# Single-residue changes in a nanobody against a Hyphomicrobium protein

A proline, in a loop just past a helix, marks this site on the target, a pyridoxamine 5'-phosphate oxidase family protein from Hyphomicrobium sp. The binder was a 126-residue nanobody, numbered sequentially rather than by an antibody scheme. All structures and changes in binding described here were computed, not measured.

Target: MEEALRAKILDLLSSQHLMTLATIRPDGYPQATTVNYINDGLTVYFATDAASQKVANITLNNKVSIAITSQTEDFYRLSGLSMSGVARRILEKHIADEIVLRLFSTLPQSKRYVPHDPERLAVYLITPVAMALVDYASGFGKRCLVEL

Starting binder: QVQLVESGGGLVQAGGSLRLSCAVSGRTRFLQMMGWFRQAPGKEREFVAGILVVSGRTYVADSAKGRFTISRDNAKNSVYLQMDSLKPEDTALYYCAAGFTGRSSAISDPEYYYYWGQGTQVTVSS

This is the structural model for those sequences.
Amino acid sequence: MEEALRAKILDLLSSQHLMTLATIRPDGYPQATTVNYINDGLTVYFATDAASQKVANITLNNKVSIAITSQTEDFYRLSGLSMSGVARRILEKHIADEIVLRLFSTLPQSKRYVPHDPERLAVYLITPVAMALVDYASGFGKRCLVEL
Amino acid sequence: QVQLVESGGGLVQAGGSLRLSCAVSGRTRFLQMMGWFRQAPGKEREFVAGILVVSGRTYVADSAKGRFTISRDNAKNSVYLQMDSLKPEDTALYYCAAGFTGRSSAISDPEYYYYWGQGTQVTVSS
């Protein structure tokens, strides 16, 4: 991956906090939901209700997609990331608990809490397989594609 | 556990300069922003300057713009506040702080900072 492109992708990942997560239902329809995330480099982490449809979807098909956009009203300054990846549930308790604490630590202090029932949360990492960056500041509709 | 330790404060004449340092240690992996805040006696804590870890973009409060510069040394895991043209109204306890969000809209809001140092005193005499 070109270094300038990697820097743009990392800047977008680190500057946002919500993503659209697309998963595949057993009936073949996609499900798209908004989830809070954190990143470590290109690896994306999130937590969700263990009883949710997205957990059932990922259990049957771990291929996922995410979309992240910059928070701007100026269309010509808009950037967006599309990422195809593989979701893996983090089963090691100490690692999962640390990710949950980091996710809640991105909230303002008045809204932070420690979950009282950790069995209700499923914690995932997403390893990227392919990415597309759209950056309207570099040209309208221009996409930069990355295979990993 | 992250620890922040400020240094470089002291007494200085108006018009002078100081360089504050913040040594950052521990589990820094997910930190996304660093900032300097200050609190004068009887006043609320106020934002001075901040830096986003990934992009390196910096933000400076209007009261300090053109006089103060924030920088970060990734190799030394340190954050600096260069303060020039100091005024008596800059007298305060200066805090280094760190947070887990990289959102620029959060940079000046102390509620988004999770770790705080104990502060270093800056006193500017006239």
């Amino acid at each position: 991956m070109e270094e300038a492109l990697r820097a743009k992708i990392l800047d977008l990942l680190s500057s946002q906090h919500l993503m659209t997560l697309a998963t595949i239902r057993p009936d073949g329809y996609p499900q798209a939901t908004t989830v809070n995330y954190i990143n470590d480099g290109l690896t994306v982490y999130f937590a969700t209700d263990a009883a949710s449809q997205k957990v059932a979807n990922i259990t049957l098909n771990n291929k996922v997609s995410i979309a992240i956009t910059s928070q701007t009203e100026d269309f010509y300054r808009l950037s967006g990331l599309s990422m195809s990846g593989v979701a893996r549930r983090i089963l090691e308790k100490h690692i999962a608990d640390e990710i949950v604490l980091r996710l809640f630590s991105t909230l303002p202090q008045s809204k932070r809490y420690v979950p009282h029932d950790p069995e209700r949360l499923a914690v995932y990492l997403i390893t990227p397989v392919a990415m597309a960056l759209v950056d309207y500041a570099s040209g309208f509709g221009k996409r930069c594609l990355v295979e990993l | 556990q992250v620890q922040l330790v400020e240094s470089g404060g002291g007494l200085v004449q108006a018009g002078g300069s100081l360089r504050l340092s913040c040594a950052v240690s521990g589990r820094t992996r997910f930190l996304q922003m660093m900032g300097w805040f200050r609190q004068a006696p009887g006043k609320e804590r106020e934002f001075v300057a901040g830096i986003l870890v990934v992009s390196g973009r910096t933000y400076v409060a209007d009261s300090a713009k053109g006089r103060f510069t924030i920088s970060r040394d990734n190799a030394k895991n340190s954050v600096y506040l260069q303060m020039d043209s100091l005024k008596p109204e800059d007298t305060a306890l200066y805090y280094c702080a760190a947070g887990f969000t990289g959102r620029s809209s959060a940079i000046s809001d102390p509620e988004y900072y999770y770790y705080w140092g104990q502060g270093t005193q800056v006193t500017v005499s006239s």

Each trial altered the reference, the best design up to that point.

## V54G

The binder's V54, in CDR2, rested against the target's helical L10 and S14. Compared with the reference, V54G was predicted to bind far worse. No reliable pose emerged. Glycine probably left that surface uncovered and loosened the loop.

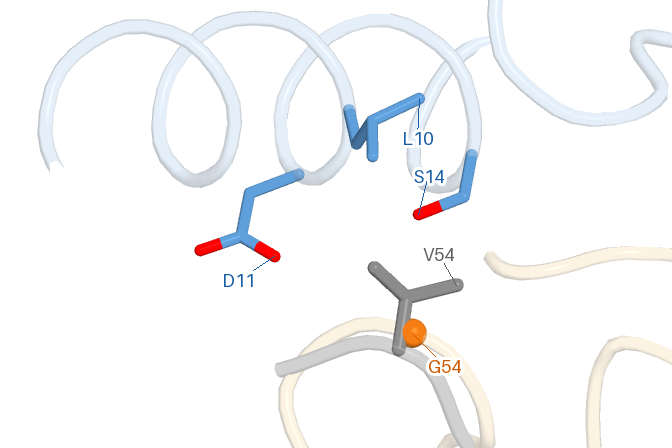
V54G near the target's L10, D11 and S14, with the old side chain gray, the new one orange and target residues blue. In every panel, a dashed line is a polar contact in that particular model; the text follows the consensus of the predictions, so the two can differ.

## G102Q

The binder's G102, in CDR3, shared a backbone hydrogen bond with the target's S14. With G102Q, predicted affinity fell sharply. The complex could not be modelled confidently; so close a backbone approach may leave no room for glutamine.

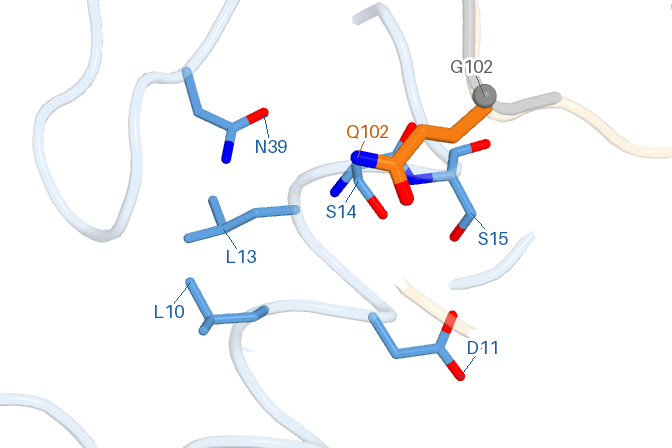
G102Q laid onto the reference pose, near the target's L10, D11, L13, S14, S15 and N39.

## M34F

The binder's M34, in CDR1, had no consistent target contact. M34F made for an essentially unchanged binder in the prediction. Phenylalanine also stayed off the target. The binder's V54 picked up target D11, while its F30 lost target I38 and its F100 lost target R102, suggesting a rearrangement without net benefit.

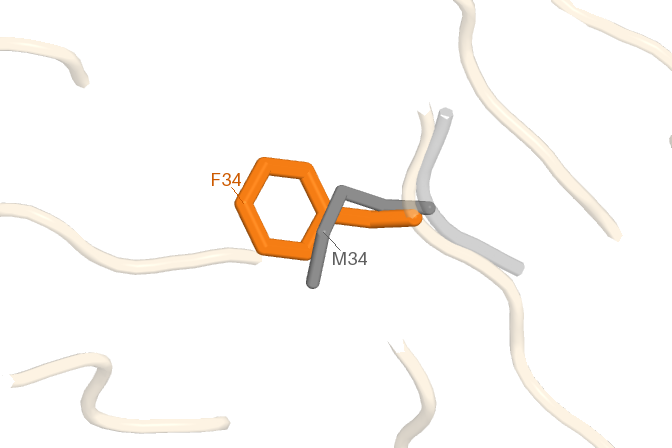
M34F, with no target residue close enough to draw.

## Q32K

The binder's Q32, in CDR1, only grazed the target's S14 and N39. Modelled binding was judged better for Q32K, which became the reference. Lysine lay against S14 and hydrogen-bonded to both the backbone and side chain of N39. Its longer reach and terminal donor group likely turned a near miss into useful contact.

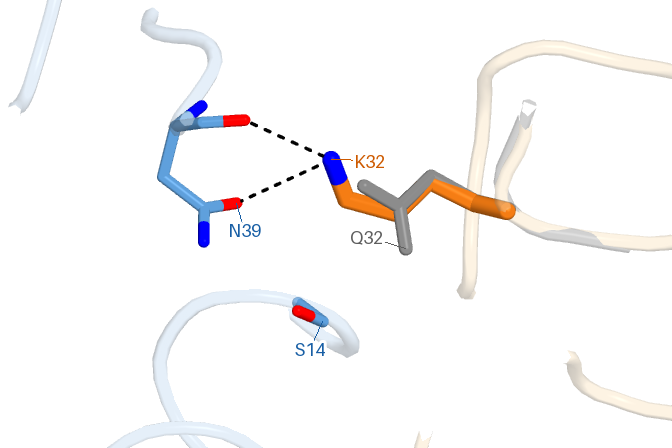
Q32K beside the target's S14 and N39.

## F100K

The binder's F100, in CDR3, leaned on the target's helical R102 and S105. With F100K, expected affinity dropped steeply. No dependable pose was found. Lysine removed a flat packing surface and would bring positive charge near the target's arginine, both plausible costs.

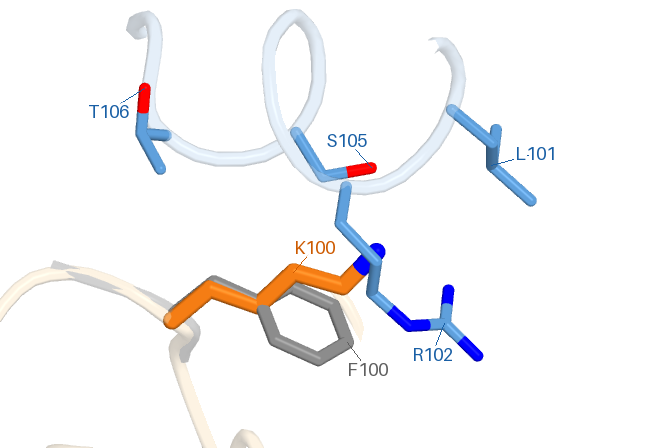
F100K laid onto the reference pose, near the target's L101, R102, S105 and T106.

## R57S

The binder's R57, in CDR2, formed a salt bridge with the target's D11. R57S gave a binder predicted to be about as good as the reference. Serine made no lasting contact, and the binder's K32 lost its bond to the side chain of target N39. The bridge apparently contributed little, as is common when water competes for the charges.

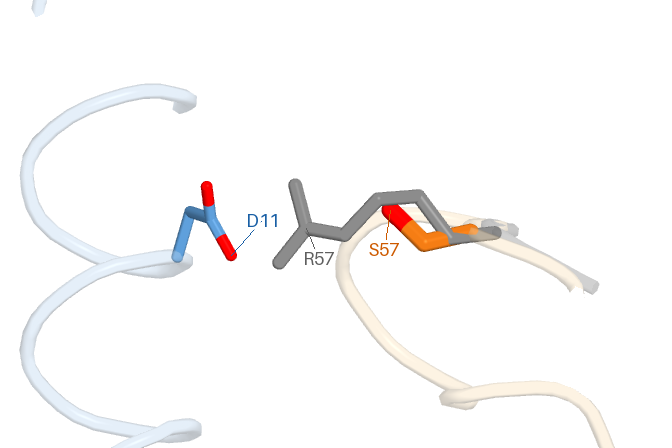
R57S near the target's D11.

## E111L

The binder's E111, in CDR3, packed against the target's P108 and hydrogen-bonded to S110 and, through backbone atoms, to Q109 and R112. E111L was judged worse in predicted binding. Leucine merely brushed P108, and those bonds vanished. The binder's R103 and Y112 gained contacts with target T106, but its Y114 left target S105. Leucine cannot accept side-chain hydrogen bonds, and the loss of backbone bonds too suggested that the loop had shifted.

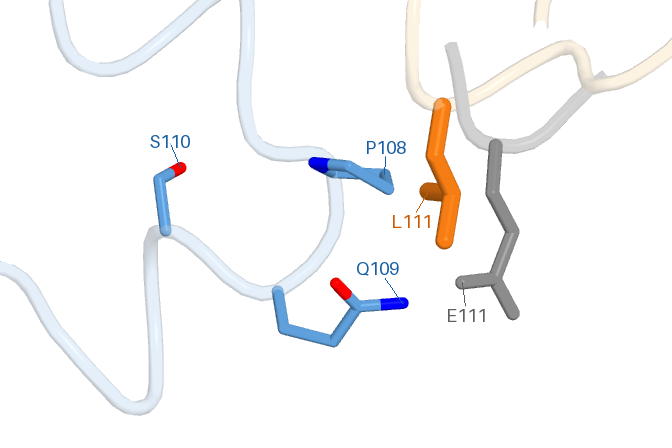
E111L beside the target's P108, Q109 and S110.

## F100R

The binder's F100 still lay on the target's R102 and S105. With F100R, computed affinity fell a long way. As with lysine, no trustworthy pose resulted. Arginine's flat tip did not substitute for the ring, consistent with positive charge being unwelcome beside the target's R102.

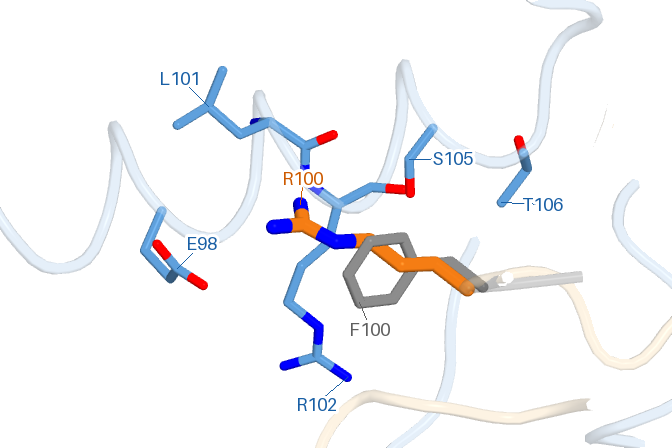
F100R near the target's E98, L101, R102, S105 and T106.

## Y112M

The binder's Y112, in CDR3, covered the target's L107 and P108. Y112M made for a weaker predicted binder. Methionine kept L107 but lost P108, although the binder's R103 bonded to the backbone of target T106 and its Y114 reached target L101. Aromatic rings stack well on proline, which a flexible chain probably could not imitate.

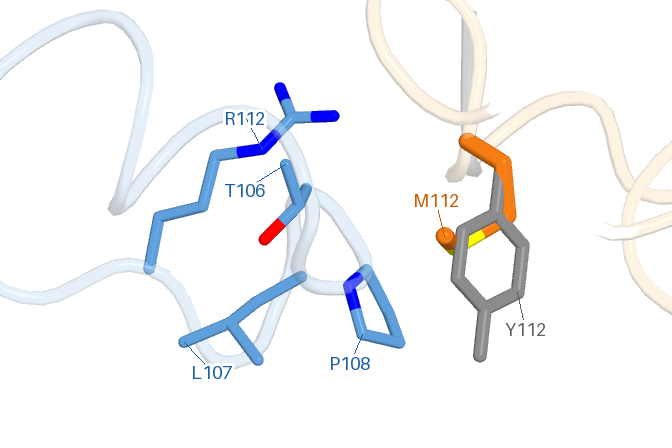
Y112M near the target's T106, L107, P108 and R112.

## Y112D

This change also replaced the binder's tyrosine over target L107 and P108. Modelled binding of Y112D was worse than that of the reference. Aspartate held no stable contact. The binder's R103 gained contacts with target T106 and P108, but its K32, F100 and E111 lost contacts with target N39, S105 and P108, respectively. A short, charged side chain seemed poorly suited to this nonpolar patch.

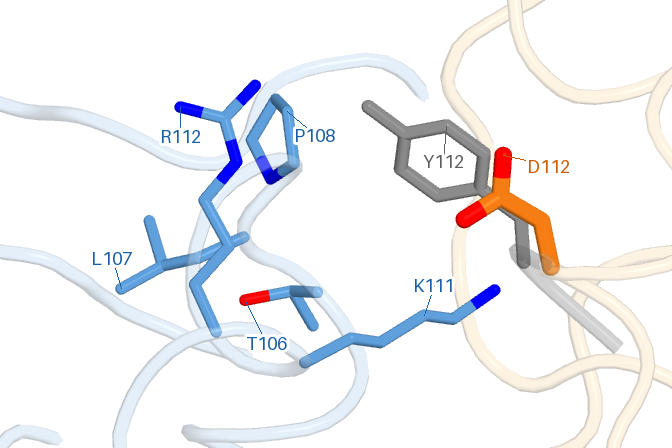
Y112D near the target's T106, L107, P108, K111 and R112.

## R29L

The binder's R29, in CDR1, both packed against the target's D40 and formed a salt bridge with it. With R29L, predicted affinity held roughly steady. Leucine preserved the packing without the charge pair, implying that this bridge was also dispensable.

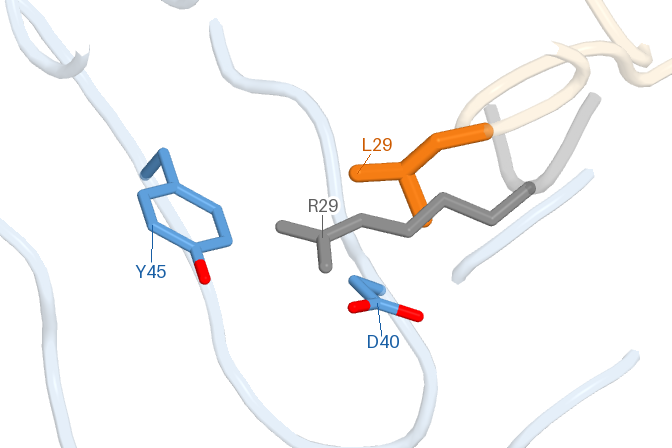
R29L near the target's D40 and Y45.

## F100M

Here methionine replaced the binder's phenylalanine against target R102 and S105. F100M yielded a poorer binder in the model. Methionine retained both contacts, though the binder's K32 lost its bond to the backbone of target N39. The penalty was smaller than for lysine or arginine, suggesting that a neutral chain was easier to accommodate but that the ring fitted best.

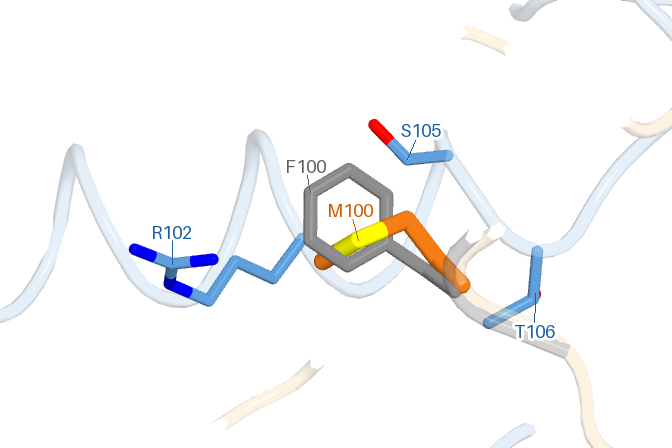
F100M beside the target's R102, S105 and T106.

## V54H

The binder's V54 lay against target L10 and S14. Computed binding was judged worse for V54H. Histidine touched S14 but no longer L10. Together with the glycine result, this pointed to a need for compact, nonpolar bulk against the leucine.

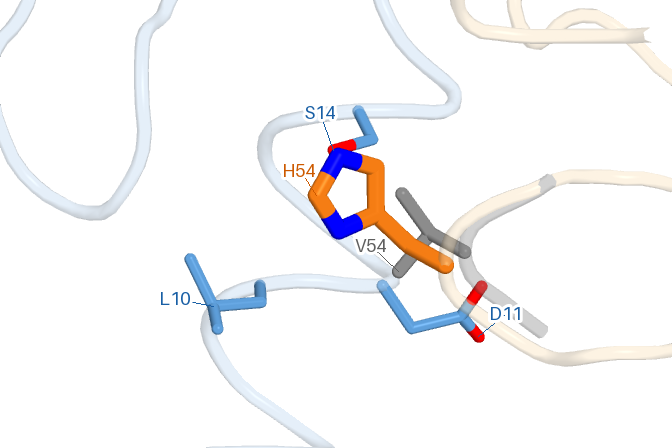
V54H near the target's L10, D11 and S14.

## M34V

The binder's M34 still made no regular contact with the target. With M34V, predicted affinity rose, and the variant, retaining Q32K, became the reference. Valine did not touch the target either, but the binder's Y113 gained a backbone hydrogen bond to target Q109, and its Y114 packed against the same residue. A smaller side chain may have let CDR3 settle differently, as the bulky phenylalanine had not.

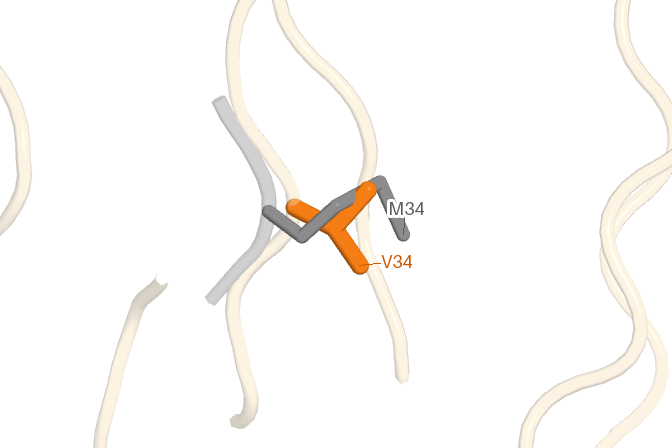
M34V, with no target residue near enough to show.

## F30S

The binder's F30, in CDR1, nestled among the target's I38, N39, D40, Y45, I99 and R102. F30S made for a worse predicted binder. Serine kept only R102. The binder's R29 lost target D40, its Y113 lost the bond to target Q109, and its K32 came near the like charge of target R102. New packing by the binder's Y112 and Y114 did not compensate. The ring had probably filled this partly hydrophobic pocket and steadied its neighbours.

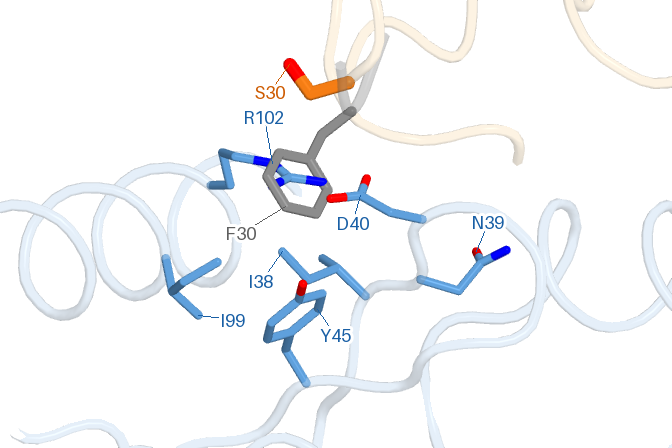
F30S among the target's I38, N39, D40, Y45, I99 and R102.

## E111D

The binder's E111 packed against target P108 and hydrogen-bonded to the backbones of Q109 and S110. Modelled binding of E111D was judged about equivalent. Aspartate kept the P108 and Q109 contacts and bonded to the side chain of S110 instead. Unlike leucine, the shorter acid apparently preserved the pairing between the loops.

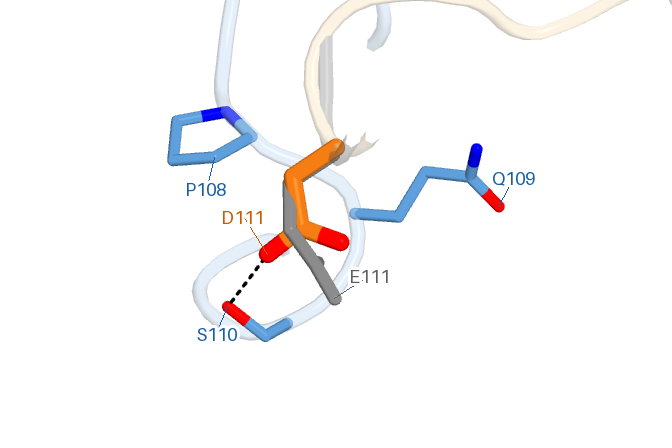
E111D beside the target's P108, Q109 and S110.

## M33A

The binder's M33, in CDR1, had no persistent target contact. With M33A, expected affinity rose, and this variant became the reference. Alanine also stayed clear of the target, while the binder's Y112 gained packing against target T106. The effect was presumably indirect; that contact had appeared in weaker variants too, so it did not explain the gain by itself.

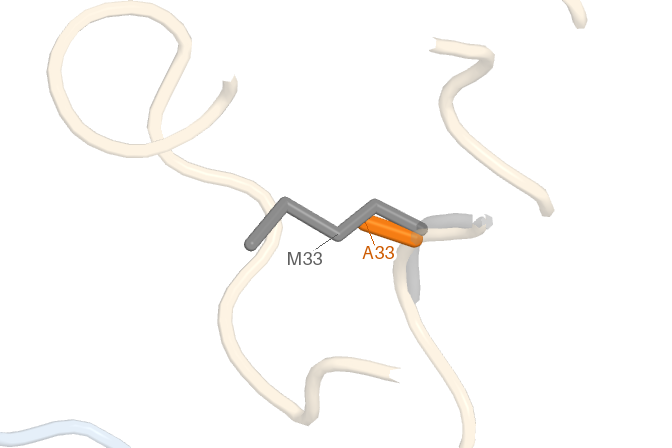
M33A, with no target residue within drawing range.

## Q32K/M33A/M34V

The best design carried these three CDR1 changes. It was predicted to bind far better than the starting nanobody, with a confidently modelled interface.

Final binder: QVQLVESGGGLVQAGGSLRLSCAVSGRTRFLKAVGWFRQAPGKEREFVAGILVVSGRTYVADSAKGRFTISRDNAKNSVYLQMDSLKPEDTALYYCAAGFTGRSSAISDPEYYYYWGQGTQVTVSS

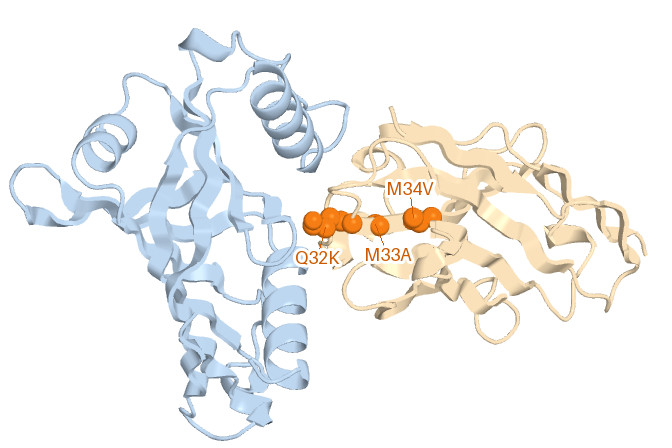
The final complex, with the target pale blue, the binder pale orange and the changed side chains as orange spheres.

For this target, the predictions favored aromatic rings at three binder positions: F30 in the pocket around target I38, Y45 and I99; F100 against target R102 and S105; and Y112 over target L107 and P108. They also favored the binder's compact V54 against target L10, glycine at binder position 102 beside target S14, lysine at 32 reaching target N39, and either acid at 111 along the target's P108–S110 loop. Away from direct contact, the smaller A33 and V34 were preferred in the binder, while the salt bridges from its R29 and R57 each appeared optional.

The largest predicted losses, and so the changes most worth avoiding, came from positive charge at binder position 100, glutamine at 102 and removal of the side chain at 54.